Side-chain swaps in a minibinder against lipoprotein LppJ

An arginine in a loop of LppJ, a lipoprotein of the Mycobacteriaceae, is the most distinctive residue of this site: the starting design, a helical minibinder of 71 residues, meets it with acidic side chains, nonpolar side chains and backbone at once. Nothing here was measured, and every structure and effect on binding comes from structure prediction.

Target sequence: MRYVNTRRASALLGALALSVMLSGCGGGKLEMPTPSGATDIGGPTMTSSPPTPPGWNPKDVVPQSQQQAQETLLDYLRRTVKGLSSGITFDASRFGGVGSGNVGCDDDATAADGPTRFNVAFDIKVPPGTDNATLIQAFGDVWRSWGWYVYERDGFRKPNLFGFSPDGYVLRVVAAARDGFPPGLEGSTPCFPGKLARNDIAFPTVVTP

Starting binder: MRLSRSELLYIFALAFFRLFGDDPDAKPVFKAFNSGNSEEFFAEAAKFFKKNPKDLEEFMELFEERARIYR

A model of the two together, with the target as the first chain:
């Protein structure tokens, strides 16, 4: 037995970690036998999503720079928190460096300059006694008031809401990973050419009204 | 569907920090991640889960859920 009693529960994790770290552990990335498909992070899927709201039309707009994409995303986050009840903030302090950063857009990108998006993740800090399901619906109400396309997705922890702007931005709020934890908020810019990618543009760790 | 190394690192680290961000046993994992050394990060994460095997099951559920966002 090469592996100890964490073998059964940790076999998939061990393979994933080694694949990410070593690139040569059975073929680099973990070879997952999944149906082909686009990522859902950039837009709604036709098979699992409701009809779009009146007037929602996707724009064929690519950010001109990562700076502009980050500024637009931050504006949406600030507008979100201002539309919620008082005492709510978004806080990425416990996520270290992963709270914001660039992520590739293509499954088959092989070059460092492949299409890229900027992602953020926050805890939602709330007053004691806040009902998480009511909070998640409040996010949806704010995004709907902007004319965004908002719906709950199957396959994710419920309740959840994904909000899609016409210009390709995504915000999502998902029920807490553990009892007693706050819900999570994440956001993504549209994809932009990898040549525009930068790692030196600061993004706030805390977003307040 | 294949995920790049940077996507896997991002998805893994975010799921880890959402569950264990306040766990004192995870401090070496956070230090290793913040140093920028992904090999050290995964080595420290493996040590954490060896000490906390029930936490691995919970982590895998969240990680797999989040990986679906990027497919």
């Amino acid at each position: 037995m090469r592996y100890v009693n964490t073998r059964r529960a940790s076999a998939l994790l061990g393979a994933l970690a080694l694949s990410v770290m070593l690139s040569g552990c059975g073929g680099g990335k973990l070879e997952m036998p999944t149906p082909s498909g686009a990522t859902d992070i950039g837009g709604p899927t036709m098979t699992s999503s409701p009809p779009t709201p009146p007037g929602w039309n996707p724009k064929d707009v690519v950010p001109q720079s990562q700076q502009q994409a980050q500024e637009t995303l931050l504006d949406y986050l600030r507008r979100t928190v201002k539309g919620l009840s008082s005492g709510i903030t978004f806080d990425a302090s416990r996520f270290g460096g992963v709270g914001s950063g660039n992520v590739g857009c293509d499954d088959d990108a092989t070059a460092a300059d492949g299409p890229t998006r900027f992602n953020v993740a926050f805890d939602i800090k709330v007053p004691p006694g806040t009902d998480n399901a009511t909070l998640i619906q409040a996010f949806g109400d704010v995004w709907r008031s902007w004319g965004w396309y908002v719906y709950e997705r199957d396959g994710f922890r419920k309740p959840n809401l994904f909000g899609f702007s016409p210009d390709g931005y995504v915000l999502r709020v998902v029920a807490a990973a553990r009892d007693g934890f706050p819900p999570g908020l994440e956001g993504s810019t549209p994809c932009f050419p990898g040549k525009l990618a930068r790692n030196d543009i600061a993004f706030p760790t805390v977003v307040t009204p | 569907m294949r995920l790049s190394r940077s996507e896997l690192l991002y998805i893994f680290a975010l799921a880890f920090f959402r569950l264990f961000g306040d766990d004192p046993d995870a401090k070496p994992v956070f230090k290793a991640f913040n140093s920028g050394n992904s090999e050290e990060f995964f080595a420290e994460a493996a040590k954490f889960f060896k000490k906390n095997p029930k936490d691995l099951e919970e982590f895998m559920e969240l990680f797999e859920e989040r990986a679906r966002i990027y497919r």

That arginine is the target's R178. The binder's first helix lies across target F95, V98 and V103, while its fourth runs from R178 toward F156 and R157. Every swap is made in the binder, on the best design so far.

Mutant 1. R2K, in the binder's opening loop, is predicted to improve binding. Lysine keeps the salt bridge to target E31 and rests against that residue instead of K29. The binder resettles, with its S6 hydrogen-bonding to the backbone of target G104 and its E7 pairing with target R117. Since the charge is unchanged, this repositioning may explain the gain. K2 is carried forward.

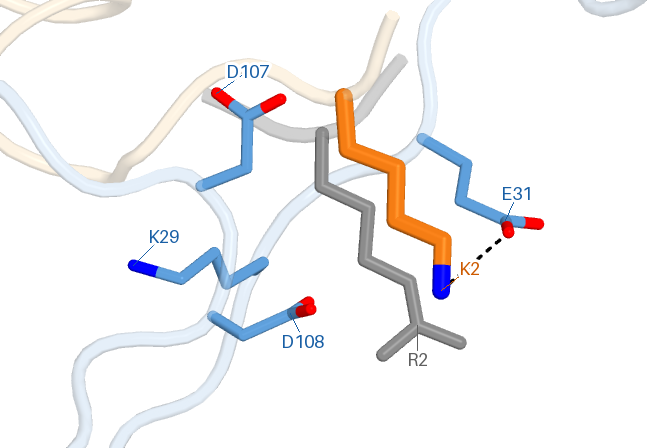
R2K beside target K29, E31, D107 and D108, with the old side chain gray, the new one orange and target residues blue. Only one of the repeated predictions is pictured each time, with dashes for its possible hydrogen bonds; the text counts only contacts that most of the models share.

Mutant 2. D55Y, in the fourth helix, makes no appreciable difference to the score. Aspartate forms a salt bridge with target R178, whereas tyrosine only grazes it. The bridge seems dispensable, perhaps because binder E58 also pairs with that arginine. D55 stays.

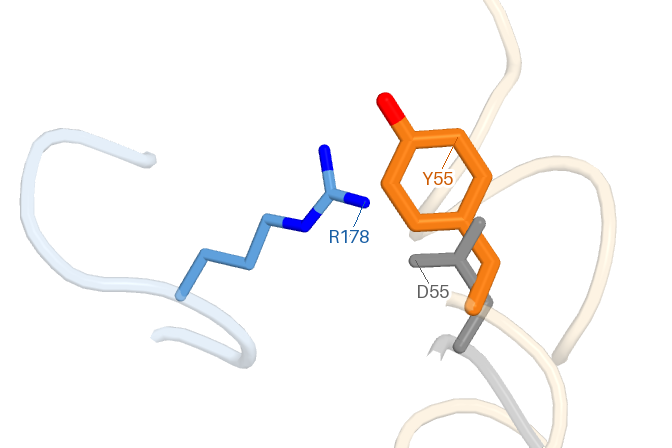
D55Y with target R178.

Mutant 3. R68L, late in the fourth helix, performs on a par with the best design so far in silico. Leucine cannot make arginine's hydrogen bond to the backbone of target G155, but it lies against both G155 and F156. Nonpolar contact may offset the lost bond. The swap is not kept.

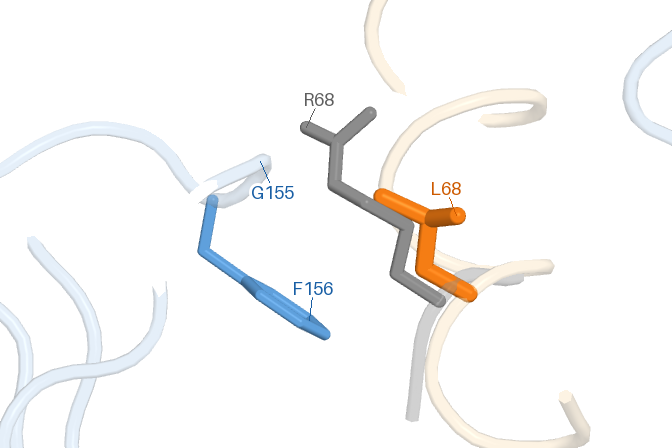
R68L with target G155 and F156.

Mutant 4. Y10N and R18H, both in the first helix, together leave predicted binding about level. Asparagine keeps tyrosine's contact with target V103 but loses V98 and N119. Histidine retains only the backbone hydrogen bond to target R94, giving up salt bridges to D123 and E186 but also escaping R94's like charge. One swap could be masking the other, and neither is adopted.

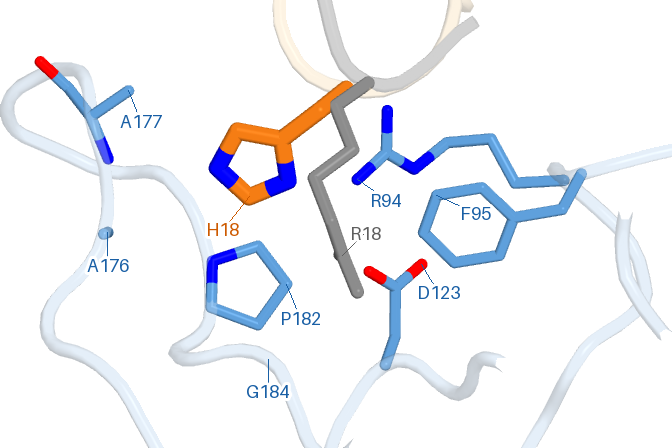
R18H among target R94, F95, D123 and A177.

Mutant 5. L62V is expected to hurt binding. Both side chains merely brush target R157 and A177 from the fourth helix, so local contacts explain little. Valine favors helices less than leucine does, which may underlie a shift that breaks the binder's links to target G104 and R117. Leucine remains.

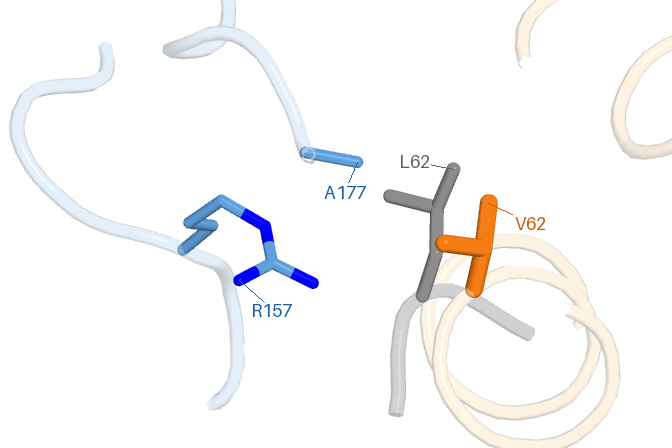
L62V with target R157 and A177.

Mutant 6. G21V with E58Q is far inferior by the score. Valine, in the loop after the first helix, presses against target R94, which glycine hardly reaches. Glutamine reduces the salt bridge with target R178 to a hydrogen bond, and binder D55 loses its bridge too. Leaving R178 without either acidic partner could be costly, as could stiffening a glycine turn; the two effects cannot be separated. Both swaps are dropped.

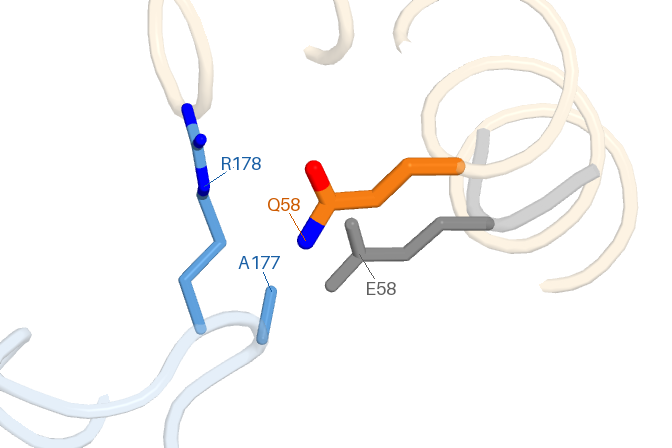
E58Q with target A177 and R178.

Mutant 7. F20R and E39F together are predicted to impair binding severely. Beforehand, F20 in the first helix only skims target R178, and E39 in the third has no lasting target contact. The mutant cannot be placed reliably, so its contacts are unknown. A new positive charge near R178 or a disturbed binder fold might be responsible. The pair is discarded.

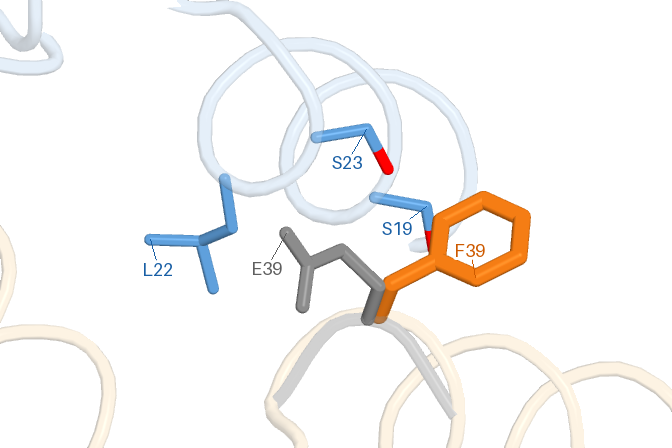
E39F, laid onto the earlier design's pose, with target S19, L22 and S23.

Mutant 8. R18I combined with R68Y outperforms the best design so far in silico. Isoleucine gives up the salt bridges to target D123 and E186 but keeps the contact with F95 and the backbone bond to R94, without placing a positive charge beside R94. Tyrosine leaves target G155 and F156 for P35 and I41. This comparison alone cannot apportion the credit, and both swaps go forward.

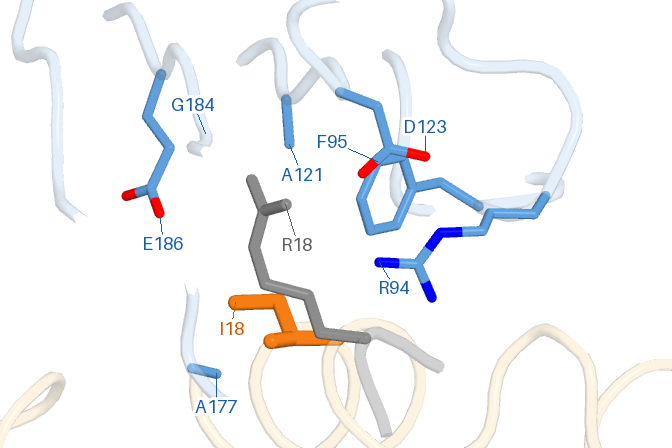
R18I among target R94, F95, D123 and E186.

Mutant 9. Y68R, a reversion, is superior by the score. Arginine returns from target P35 and I41 to G155 and F156, hydrogen-bonding to the backbone of G155 and adding a backbone bond with R153. This becomes the best design so far. It differs from mutant 1 only by R18I, which isolates that swap as beneficial, probably because a compact nonpolar side chain suits the surface beside target F95 and R94.

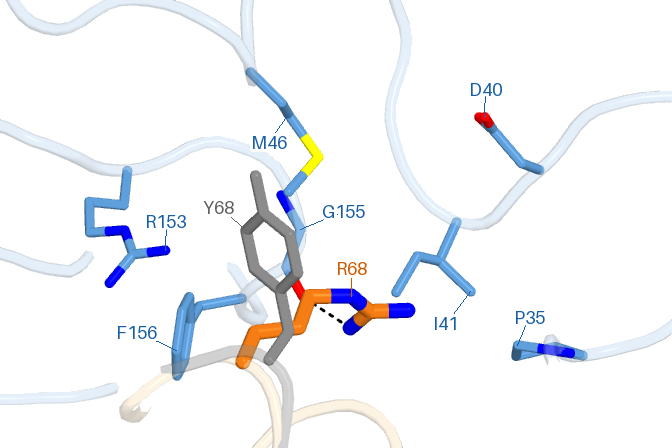
Y68R with target P35, I41, R153, G155 and F156.

Mutant 10. A46G, in the third helix, underperforms in silico. Neither residue makes a steady target contact, yet the binder moves, separating its L14 from target E186 and its R66 from target V174. Glycine may loosen the helix and so affect the interface indirectly. Alanine is retained.

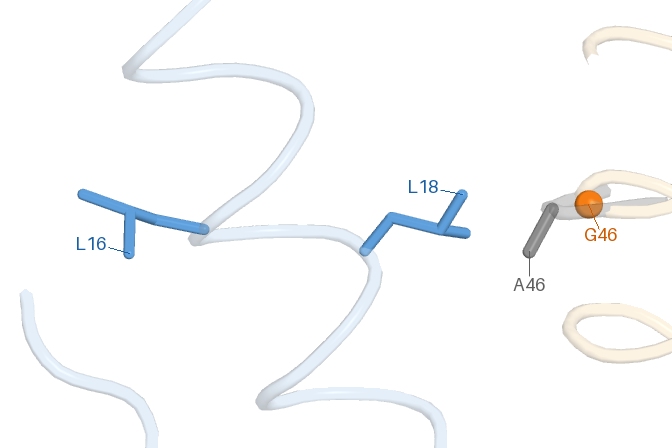
A46G with target L16 and L18.

Mutant 11. Binding is predicted to suffer when M60L and R66Q are made together in the fourth helix. Leucine reaches target L12, where methionine has no stable contact. Glutamine trades the salt bridge to target E186 for a hydrogen bond and no longer touches V174. The lost charge pair is a plausible cause, though M60L may contribute. Neither is kept.

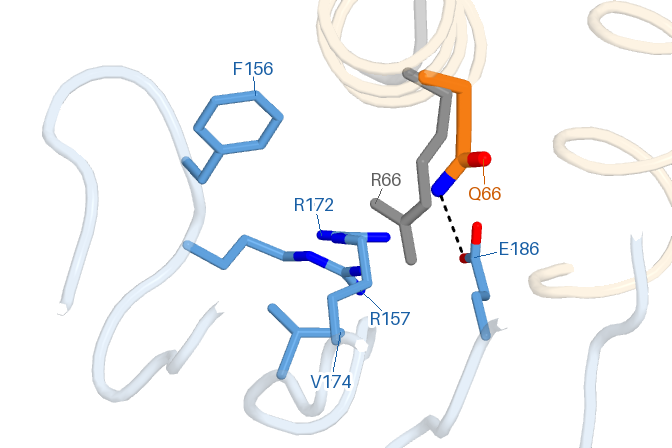
R66Q with target R157, R172, V174 and E186.

Mutant 12. F12Y, in the first helix, is expected neither to help nor to hurt. Tyrosine touches target L18, whereas phenylalanine has no consistent partner in the best design so far. The added contact appears to be worth little, and F12 stays.

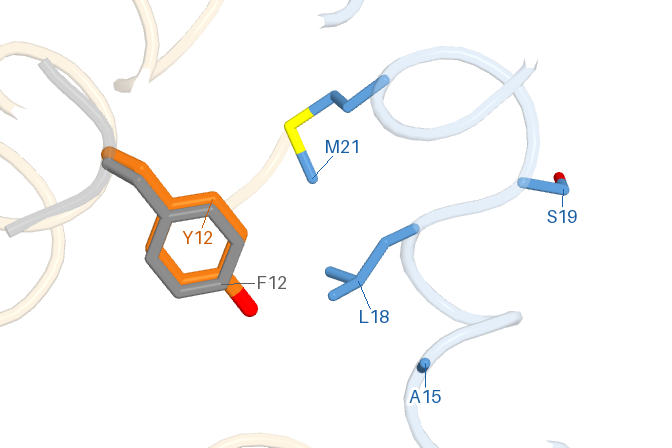
F12Y with target A15, L18, S19 and M21.

Mutant 13. S4T leaves the score essentially where it is. In the opening loop, serine and threonine both sit against target D106 and D107. The extra methyl group is apparently accommodated without benefit, so serine remains.

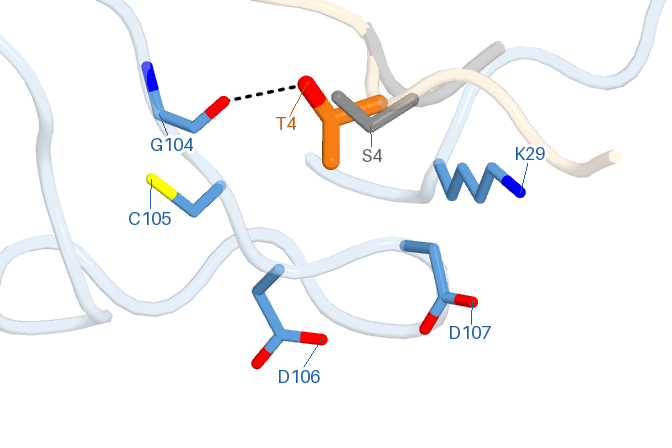
S4T with target G104, C105, D106 and D107.

Mutant 14. R66E is predicted to impair binding. Glutamate gains a salt bridge to target R172, but it faces the like charge of E186, arginine's former partner, and loses contact with V174. Together with mutant 11, this suggests that reaching E186 and V174 with a long, positive side chain matters more than avoiding nearby target R157. R66 is retained.

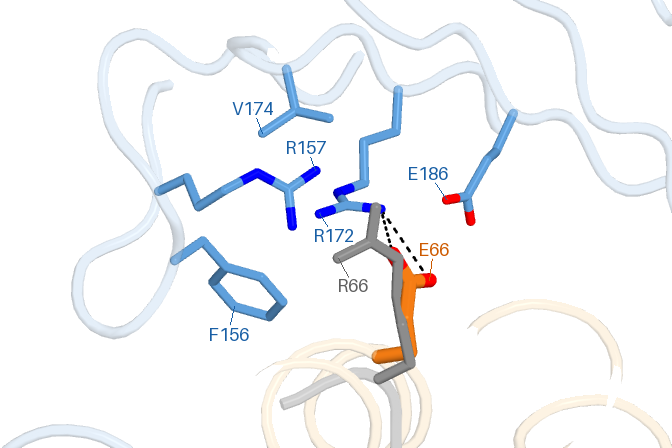
R66E with target R157, R172, V174 and E186.

Mutant 15. E65V underperforms by a wide margin in silico. From the fourth helix, glutamate lies against target F156 and R157 and engages R157 through both a salt bridge and a hydrogen bond to its backbone. Valine, short and nonpolar, only grazes F156, and neighboring binder R66 loses its close fit against target V174 and E186. E65 probably anchors this end of the helix, and it stays.

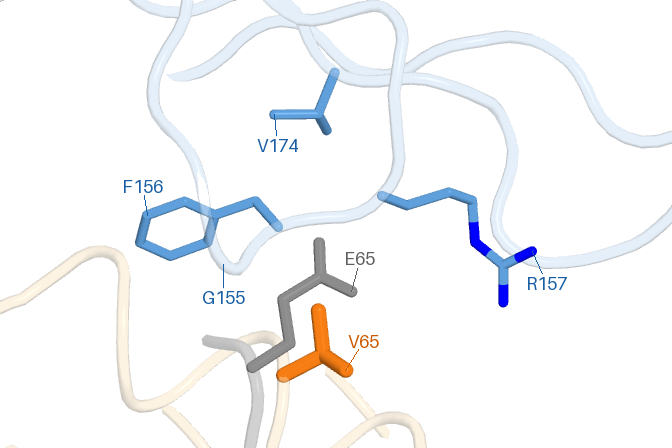
E65V with target G155, F156, R157 and V174.

Mutant 16. Y10A is expected to hurt binding badly. Tyrosine spans target V98, V103 and N119, while alanine holds none of them, and binder F33 and N34 also lose target G97. The asparagine tolerated alongside R18H in mutant 4 still reaches V103, so the inference is that this position needs enough length to touch the target, though perhaps not a ring. Y10 is kept.

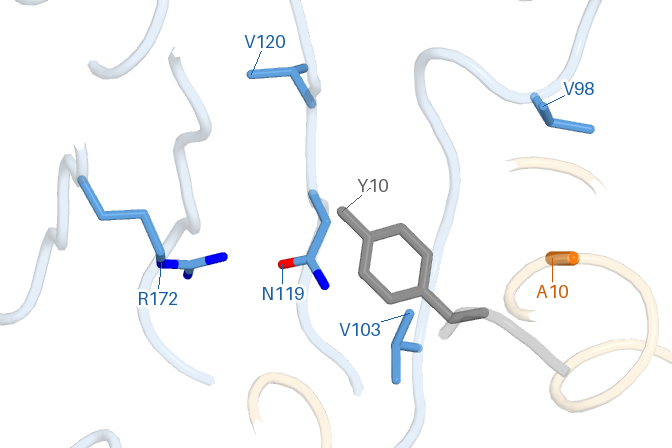
Y10A with target V98, V103 and N119.

Mutant 17. E64Q, in the fourth helix, is inferior by the score. Neither side chain contacts the target steadily, although binder L14 parts from target E186 and binder R66 from target V174. The contacts do not explain why removing this charge matters. The swap is not adopted.

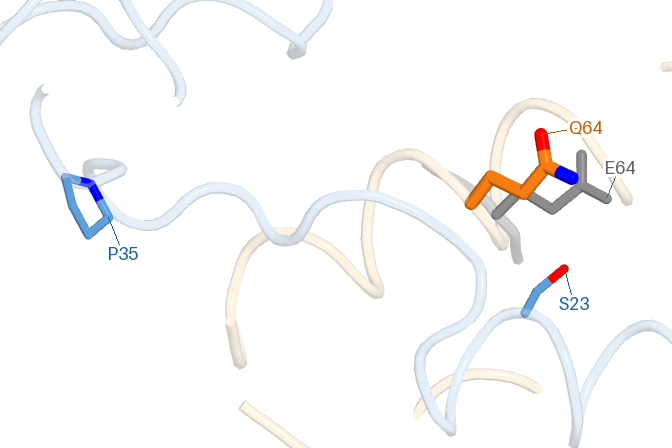
E64Q with target S23 and P35.

The best design overall is mutant 9, which differs from the start by R2K and R18I. It is far superior by the score, and its interface is predicted with confidence.

Final binder: MKLSRSELLYIFALAFFILFGDDPDAKPVFKAFNSGNSEEFFAEAAKFFKKNPKDLEEFMELFEERARIYR

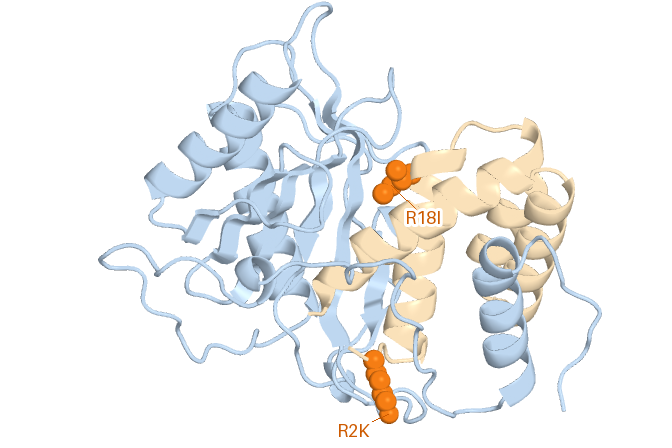
The final complex, with the target pale blue, the binder pale orange and the side chains that differ from the start as orange spheres.

Against LppJ, the predictions favor a first helix that covers the target's nonpolar patch, with a substantial side chain such as tyrosine at binder position 10 reaching V103, and isoleucine rather than arginine at 18 beside F95 and R94. Along the fourth helix they favor matched charges: glutamate at 65 for target R157, arginine at 66 for target E186, and probably an acidic partner for target R178, as at 58. Lysine is preferred at 2, opposite target E31. Arginine at 68, against the target's G155 and F156, does better than tyrosine, although leucine is tolerated.

The predictions disfavor cutting position 10 down to alanine, putting valine at 65 or reversing the charge at 66. They also advise against treating residues with little target contact as free to change, since glycine at 46, valine at 62 and glutamine at 64 each weaken the modelled binding.